# Shaping a nanobody against a four-helix bundle

The target is a four-helix bundle protein from Rhodospirillales, possibly one domain of a longer chain. Its site is a helical surface that mixes aromatic and aliphatic side chains with polar and charged ones.

Target sequence: MPRERINPKPLYETPTLQFADAEEAWFWFCRCQQLRDAGARLDNGPGDTARPCEPDDIYRTVKGLAKMRRIGGEHLRVLSRFGLRDAPPDRRCREESRAARLWDESIDRLTTALRRKAIVA

Starting nanobody: EVQLVESGGGLVQAGGSLRLSCAASGFTFSSYAMGWYRQAPGKQRVVVASIDSSGNTDYPDSVKGRFTISRDNAKNTVYLQMNSLKPEDTAVYYCAKYDFLGTEPDHWGQGTQVTVSS

A model of the two together, with the target as the first chain:
């Protein structure tokens, strides 16, 4: 994959691993935010995997999509509610069926944006 | 535990001013949008000011130019300066914390009464 505007870091730096998709990235951000609210210091997010971004880069991408009207207020509510639950809406649950559609739309649009930033594979 | 504690309410004559304060704890204050809402008897709770984590503010036309929201991240405090008060501003005023995407309030204070006499 071609890399634009990337200034190579010294050879001894730890390599990073892109997220498999935006859903993984979004849940990671939500876990980081919960830890931050609990007073934990975030070096590179929870877990041992070094990521190619800070948690706030994912957050800003979501807010940018909303500013450009690529996602709306209902999408944001679903991203927040189910992101904090650390599980997507259940498509088979009647009460969550609409949320599942909004979630899928949100994740699809976020995946496109995060790929452009080399955050998602 | 998220806690929001309002203060500064009271009785004031029309044309007067009040400054409300909201002390916040239990979350990373600087990362969240905050707002002030009010509720008059028999009416629904409505927003009168909001401020995001970057300091951008928004107001409904009914209070624009008279009310100013501000925040002090070092003190975990959000303020509402209310000038040129009118009897129709009489209400219980609530501090609100928005969810982390800024879509809707997820925590509220207990409220502080503001009464504007004619």
């Amino acid at each position: 994959m071609p890399r634009e505007r990337i200034n190579p870091k010294p050879l001894y730096e730890t390599p990073t691993l892109q997220f498999a998709d935006a859903e993984e990235a979004w849940f990671w951000f939500c876990r980081c935010q919960q830890l931050r609210d609990a007073g934990a210091r975030l070096d590179n997010g929870p877990g041992d995997t070094a990521r190619p971004c800070e948690p706030d880069d994912i957050y800003r991408t979501v807010k940018g999509l909303a500013k450009m009207r690529r996602i709306g207020g209902e999408h944001l509510r679903v991203l927040s509610r189910f992101g904090l639950r650390d599980a997507p809406p259940d498509r088979r649950c009647r009460e969550e069926s609409r949320a599942a559609r909004l979630w899928d739309e949100s994740i699809d649009r976020l995946t496109t944006a995060l790929r452009r930033k080399a955050i998602v594979a | 535990e998220v806690q929001l504690v309002e203060s500064g309410g009271g009785l004031v004559q029309a044309g007067g001013s009040l400054r409300l304060s909201c002390a916040a704890s239990g979350f990373t204050f600087s990362s969240y949008a905050m707002g002030w809402y009010r509720q008059a008897p028999g009416k629904q709770r409505v927003v009168v000011a909001s401020i995001d984590s970057s300091g951008n503010t928004d107001y409904p036309d009914s209070v624009k130019g008279r009310f100013t929201i501000s925040r002090d991240n070092a003190k975990n405090t959000v303020y509402l300066q209310m000038n040129s008060l009118k009897p129709e501003d009489t209400a219980v005023y609530y501090c609100a914390k928005y969810d982390f995407l800024g879509t809707e309030p997820d925590h509220w204070g207990q409220g502080t009464q503001v009464t504007v006499s004619s």

All structures and binding effects here are computed predictions, and none is a measurement. Residues are numbered sequentially along each chain, not by an antibody scheme. Each variant changes the 118-residue binder in its binding loops (CDR1, CDR2 and CDR3) and is compared with the baseline, the best design so far.

## Variant 1

Q: Binder Tyr32 in CDR1 hydrogen-bonds to target Gln33 and Asp37, while Asp99 in CDR3 grazes target Ser80. Does Tyr32→Asn + Asp99→Tyr improve complementarity at the interface?

A: No, predicted binding worsens sharply, and the starting design remains the baseline. No reliable bound structure emerges. Asparagine may be too short to reach tyrosine's partners, though either change could be responsible.

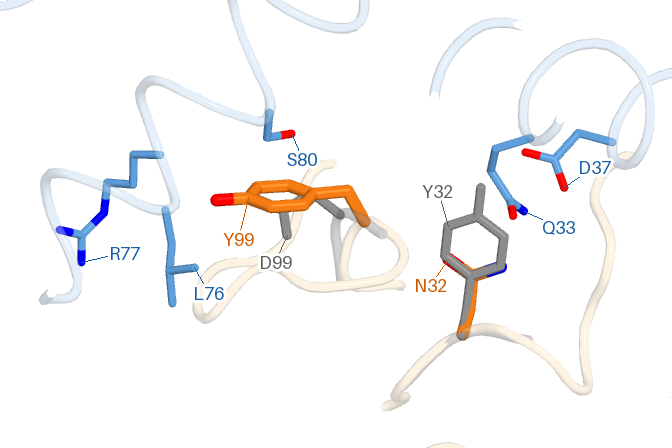
Tyr32→Asn + Asp99→Tyr laid onto the baseline's pose near target Gln33, Asp37 and Ser80, with old side chains gray, new ones orange and target residues blue. Only one of the repeated predictions is pictured each time, with dashes for its possible hydrogen bonds; the description keeps to bonds found in a majority of the models.

## Variant 2

Q: Binder Phe27 in CDR1 brushes target Asp37. Phe100 in CDR3 nestles against target Trp26, Phe29, Cys30, Ser80 and Leu84. How does Phe27→Arg + Phe100→Trp alter the interaction?

A: The predicted interaction is greatly diminished, and the new contacts are uncertain. Tryptophan may crowd this largely hydrophobic pocket, or a charge at position 27 may unsettle CDR1.

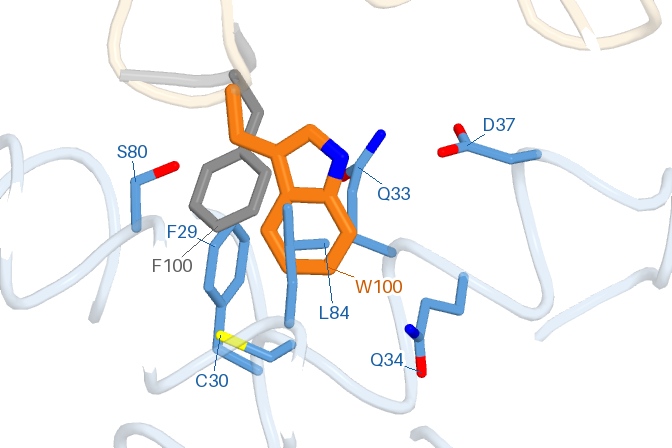
Phe100→Trp beside target Phe29, Cys30, Ser80 and Leu84.

## Variant 3

Q: Binder Tyr32 bonds to target Gln33 and Asp37, and binder Phe100 occupies the pocket. Is binding preserved, improved or reduced following Tyr32→His + Phe100→Tyr?

A: Reduced, the prediction says, with no dependable placement of the binder. Both replacements are aromatic, but the shorter histidine may miss the hydrogen bonds that tyrosine makes.

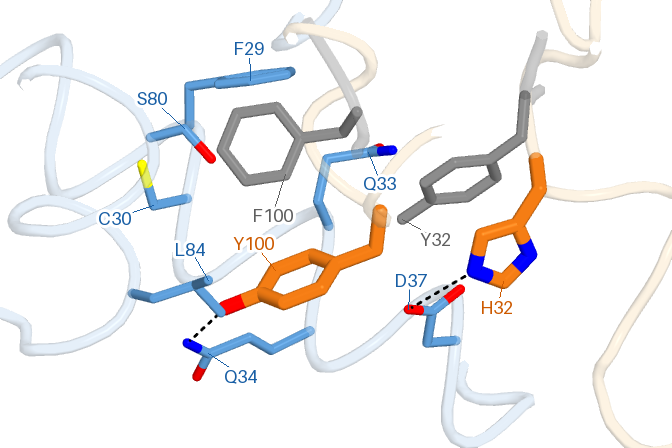
Tyr32→His + Phe100→Tyr with target Cys30, Gln33, Asp37 and Leu84.

## Variant 4

Q: Binder Phe27 skims target Asp37, and Thr103 in CDR3 rests on target Leu76 and Arg77. How would Phe27→Lys + Thr103→Asp change the interaction?

A: It would be expected to weaken it greatly. Aspartate might seem a natural partner for target Arg77, but no trustworthy structure supports that pairing. Charge beside target Leu76 could be costly, as could losing the ring in CDR1.

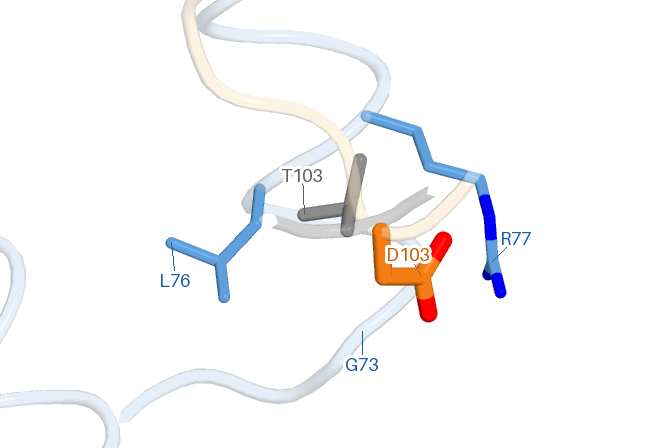
Thr103→Asp overlaid on the baseline's pose near target Gly73, Leu76 and Arg77.

## Variant 5

Q: Binder Leu101 in CDR3 sits among target Trp26, Tyr59, Leu76, Leu79 and Ser80, and binder Thr103 meets target Leu76 and Arg77. Does Leu101→Gln + Thr103→Asp improve the fit?

A: No, computed binding is much worse, and the complex is poorly defined. A plausible reason is that polar groups must shed water to enter this greasy patch and get little in return.

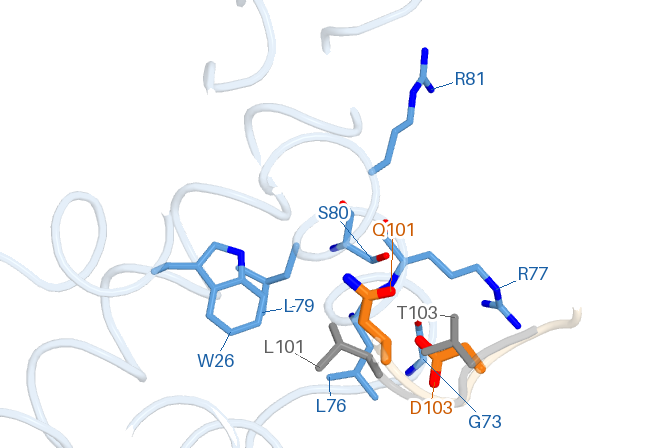
Leu101→Gln + Thr103→Asp overlaid on the baseline's pose near target Trp26, Leu76, Arg77 and Leu79.

## Variant 6

Q: Binder Asp99 hardly reaches target Ser80, whereas binder Leu101 fills the patch around target Trp26 and Leu76. What does Asp99→Glu + Leu101→Val do to the interaction?

A: The modelled interaction is diminished, with no clear contacts to inspect. Valine may be too short for the patch, although the longer acid could also contribute.

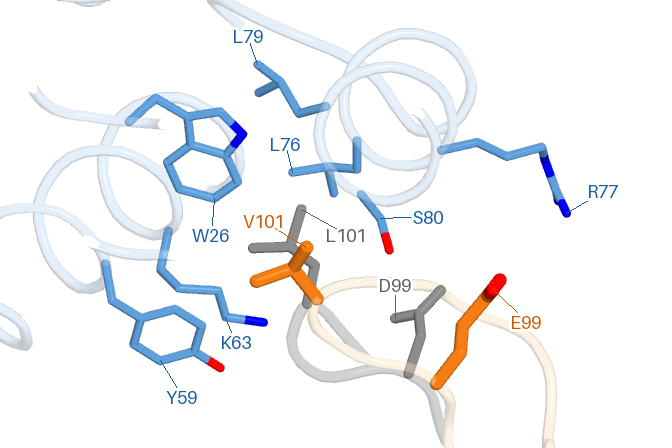
Asp99→Glu + Leu101→Val with target Trp26, Tyr59, Leu76 and Ser80.

## Variant 7

Q: Binder Phe100 and Leu101 both press against target Trp26 and Ser80. Is binding preserved, improved or reduced following Phe100→Trp + Leu101→Ile?

A: Predicted binding is greatly reduced, and the binder finds no convincing position. Both side chains remain hydrophobic, which suggests that shape matters too: tryptophan is bulkier, and isoleucine branches closer to the backbone.

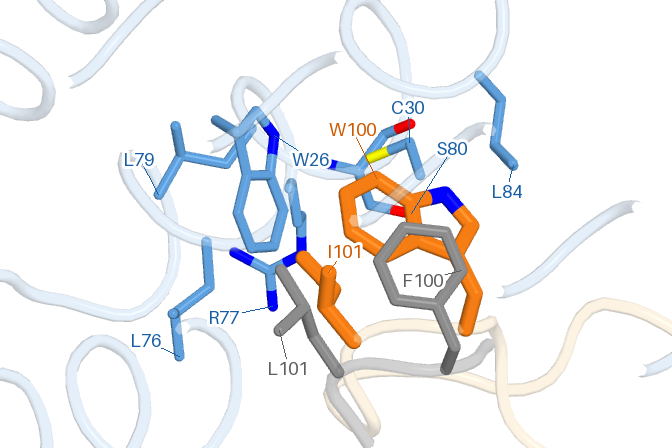
Phe100→Trp + Leu101→Ile laid onto the baseline's pose near target Trp26, Cys30, Leu76 and Leu84.

## Variant 8

Q: Binder Thr28 in CDR1 hydrogen-bonds to target Asp37 and the backbone of target Arg36, while binder Phe100 fills the pocket. How would Thr28→Ala + Phe100→Ile change the interaction?

A: It would weaken it, according to the prediction, and the bound geometry is unclear. Isoleucine may be a poor substitute for a flat ring, but this pair cannot separate that from the loss of threonine's hydroxyl.

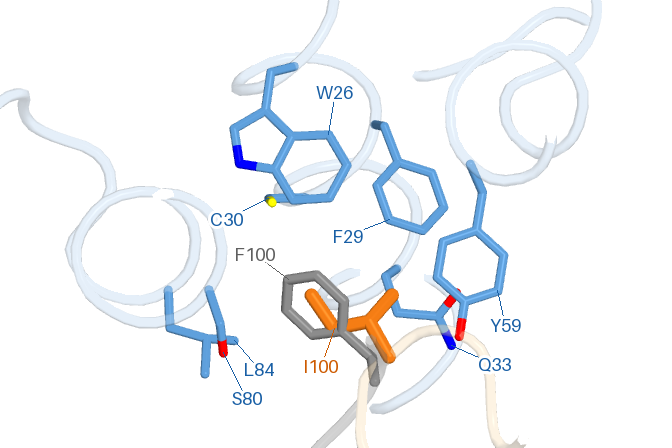
Phe100→Ile among target Trp26, Phe29, Cys30 and Leu84.

## Variant 9

Q: Binder Leu101 lies in the hydrophobic patch, and its neighbor Gly102 just reaches target Lys63. Does Leu101→Gln + Gly102→Glu improve complementarity?

A: No, predicted binding falls steeply, so the starting design is still the baseline. No credible structure shows glutamate pairing with the lysine. Glutamine may again suit the patch poorly, and replacing glycine may strain the loop.

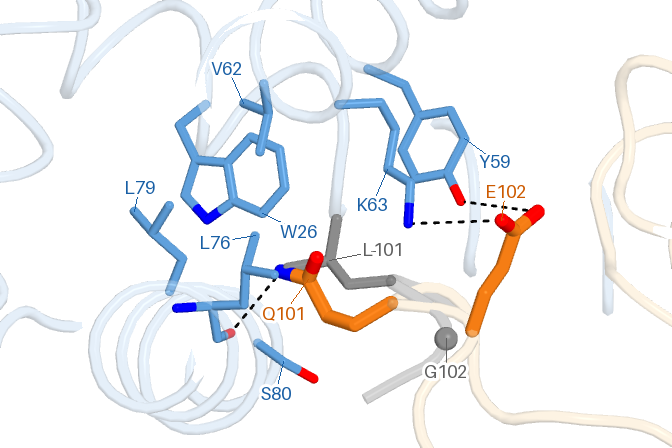
Leu101→Gln + Gly102→Glu near target Trp26, Tyr59, Lys63 and Leu76.

## Variant 10

Q: Binder Ser31 in CDR1 grazes target Gln33, and Ser53 in CDR2 has no consistent partner. How does Ser31→Thr + Ser53→Arg alter the interaction?

A: The predicted interaction is greatly enhanced, and both changes enter the baseline. Binder Thr31 hydrogen-bonds to target Gln33. Binder Arg53 forms a salt bridge with target Asp56 and lies against target Tyr59. Together these gains apparently outweigh the like charge of nearby target Arg36 and the loss of binder Phe100's backbone hydrogen bond to target Tyr59.

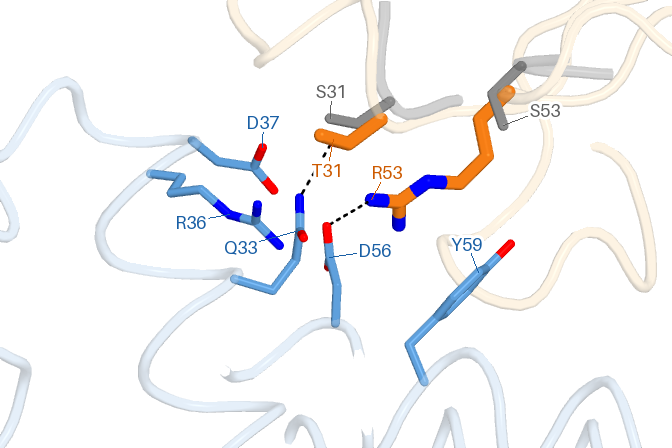
Ser31→Thr + Ser53→Arg with target Gln33, Arg36, Asp56 and Tyr59.

## Variant 11

Q: Binder Arg53 engages target Asp56 and Tyr59, and binder Leu101 now contacts target Trp26, Tyr59, Val62, Leu76 and Ser80. Is binding preserved, improved or reduced following Arg53→Lys + Leu101→Ile?

A: Much reduced in the prediction, with no reliable pose. Charge and hydrophobicity are conserved, so shape is the likely issue, perhaps isoleucine's branching again.

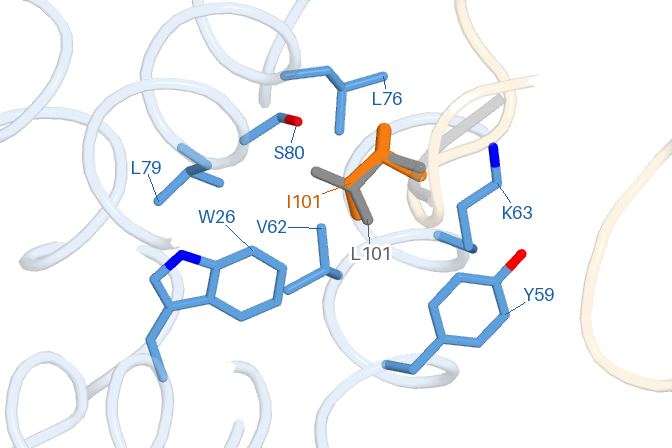
Leu101→Ile among target Trp26, Tyr59, Val62 and Leu76.

## Variant 12

Q: Binder Arg53 pairs with target Asp56, and binder Phe100 touches target Gln33 as well as its pocket. How would Arg53→Lys + Phe100→Tyr change the interaction?

A: It likely wouldn't: predicted binding is about the same, and the baseline stays. Binder Lys53 keeps target Tyr59 but loses both the salt bridge and the close approach to target Arg36. Binder Tyr100 gives up target Trp26, Phe29 and Ser80 and hydrogen-bonds to target Gln34, while binder Leu101 also leaves target Ser80.

Gains and losses may cancel. This tolerance points suspicion at Leu101→Ile in variant 11 and Tyr32→His in variant 3.

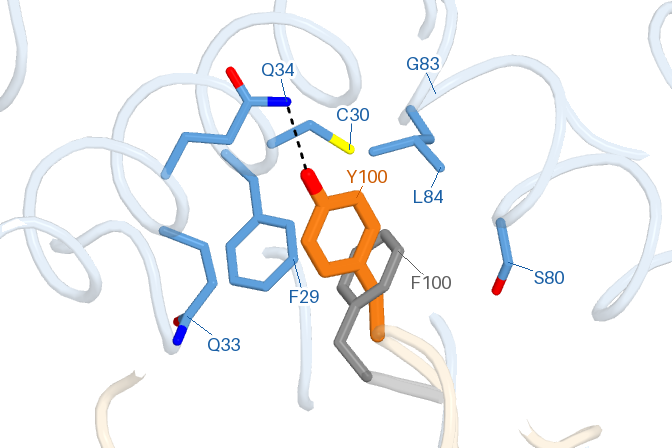
Phe100→Tyr beside target Cys30, Gln33, Gln34 and Leu84.

## Variant 13

Q: Binder Thr31 bonds to target Gln33, and binder Arg53 meets target Asp56 and Tyr59. Does Thr31→Asn + Arg53→Ile improve the fit?

A: No, modelled binding is far worse, and the new contacts cannot be assigned. Isoleucine lacks the reach and charge that arginine and lysine share, which may matter, and asparagine may place its polar group poorly.

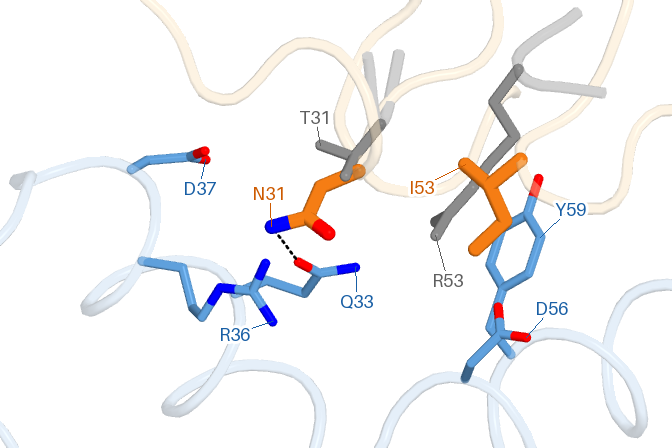
Thr31→Asn + Arg53→Ile near target Gln33, Asp56 and Tyr59.

## Variant 14

Q: Binder Phe27 only brushes target Asp37, while binder Phe100 sits in the pocket by target Trp26 and Leu84. What does Phe27→Tyr + Phe100→His do to the interaction?

A: The computed interaction is enhanced, and both changes are carried forward. Binder Tyr27 now rests against target Asp37. Binder His100 keeps target Trp26, Phe29, Cys30, Ser80 and Leu84, though not Gln33. A compact polar ring may suit a pocket edged by serine, but the gain could equally come from CDR1.

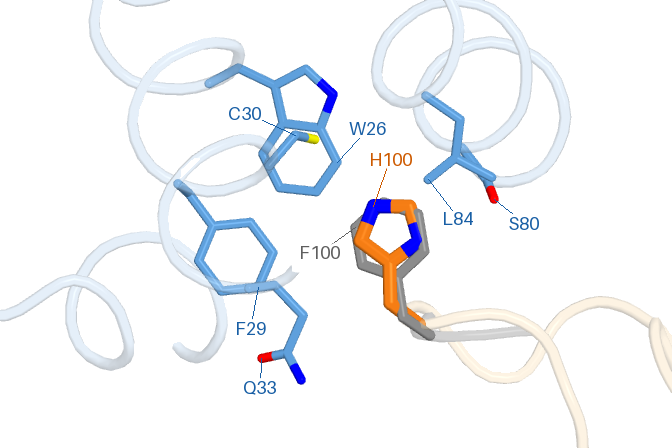
Phe100→His among target Trp26, Phe29, Cys30, Ser80 and Leu84.

## Variant 15

Q: Binder Thr28 hydrogen-bonds to target Arg36 and Asp37, while Ser54 in CDR2 makes no lasting contact. Is binding preserved, improved or reduced following Thr28→Ala + Ser54→Asp?

A: Predicted binding is improved, and this variant becomes the baseline. Binder Ala28 loses the hydroxyl's bonds but keeps its packing against target Arg36 and its backbone bond to target Asp37. Binder Asp54 forms a salt bridge with target Arg60, which plausibly repays that loss, although binder Arg53 now sits near the same positive charge. Binder Thr31 also gains contact with target Arg36, and binder Tyr32 a hydrogen bond to target Gln33.

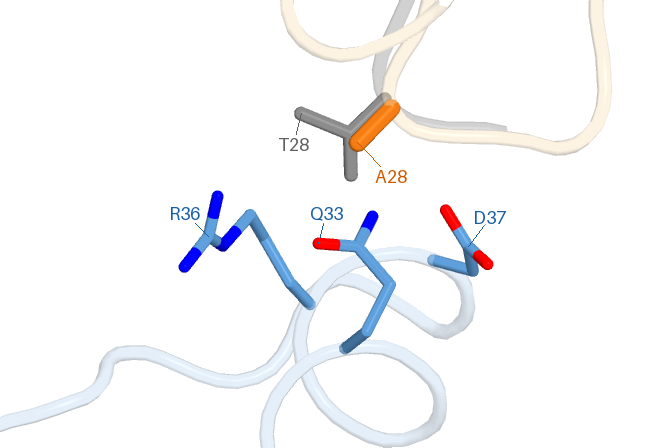
Thr28→Ala beside target Gln33, Arg36 and Asp37.

## Variant 16

Q: Binder Tyr32 hydrogen-bonds to target Gln33 and Asp37, and binder Arg53 pairs with target Asp56 close to target Arg36 and Arg60. How would Tyr32→Phe + Arg53→Tyr change the interaction?

A: It would be expected to weaken it severely, so the baseline stands. No dependable structure results. Removing both the hydroxyl at position 32 and the charge at position 53 probably costs more than any relief from repulsion.

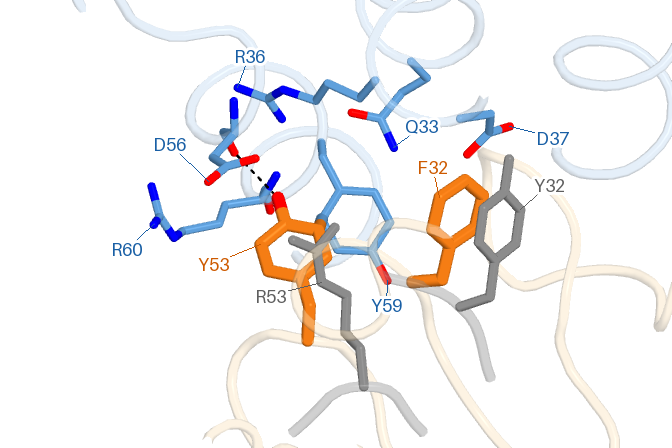
Tyr32→Phe + Arg53→Tyr with target Gln33, Asp37, Asp56 and Arg60.

## What this target wants

The best design is variant 15, predicted to bind far better than the start. It carries Phe27→Tyr + Thr28→Ala + Ser31→Thr + Ser53→Arg + Ser54→Asp + Phe100→His.

Final sequence: EVQLVESGGGLVQAGGSLRLSCAASGYAFSTYAMGWYRQAPGKQRVVVASIDRDGNTDYPDSVKGRFTISRDNAKNTVYLQMNSLKPEDTAVYYCAKYDHLGTEPDHWGQGTQVTVSS

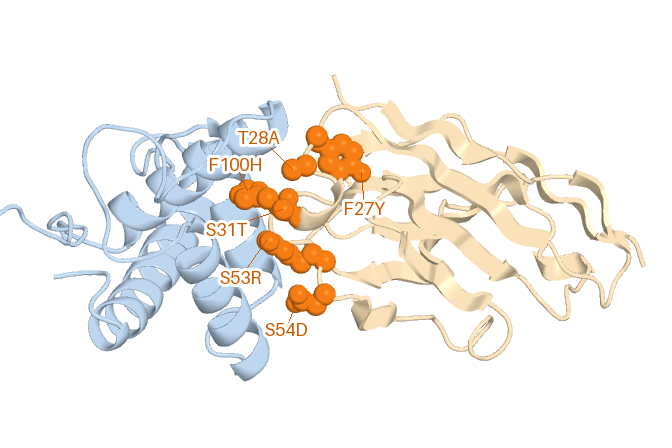
The whole final complex, with the target pale blue, the binder pale orange and side chains that differ from the start as orange spheres.

Because the changes come in pairs, each single-position preference is an inference. In CDR3, the predictions favor a modest flat ring at 100, such as histidine or phenylalanine, against target Trp26, Phe29, Cys30 and Leu84. In the final design, this histidine also hydrogen-bonds to target Ser80. They favor keeping binder Leu101 in the adjoining hydrophobic patch, its backbone bonded to target Lys63, followed by binder Gly102 and Thr103.

In CDR1, the predictions favor Thr31 and Tyr32 as hydrogen-bonding partners for the target's Gln33 and Asp37 region, with an aromatic residue at binder position 27. Alanine suffices at 28. In CDR2, they favor a long positive side chain at 53, near target Asp56 and Tyr59, and an acid at 54 facing target Arg60.

The changes to avoid are those seen only in variants with weaker predicted binding: tryptophan or isoleucine at binder position 100, valine, isoleucine or glutamine at 101, acids at 102 or 103, positive charge at 27, isoleucine or tyrosine at 53, and the replacements tried for Tyr32 and Asp99.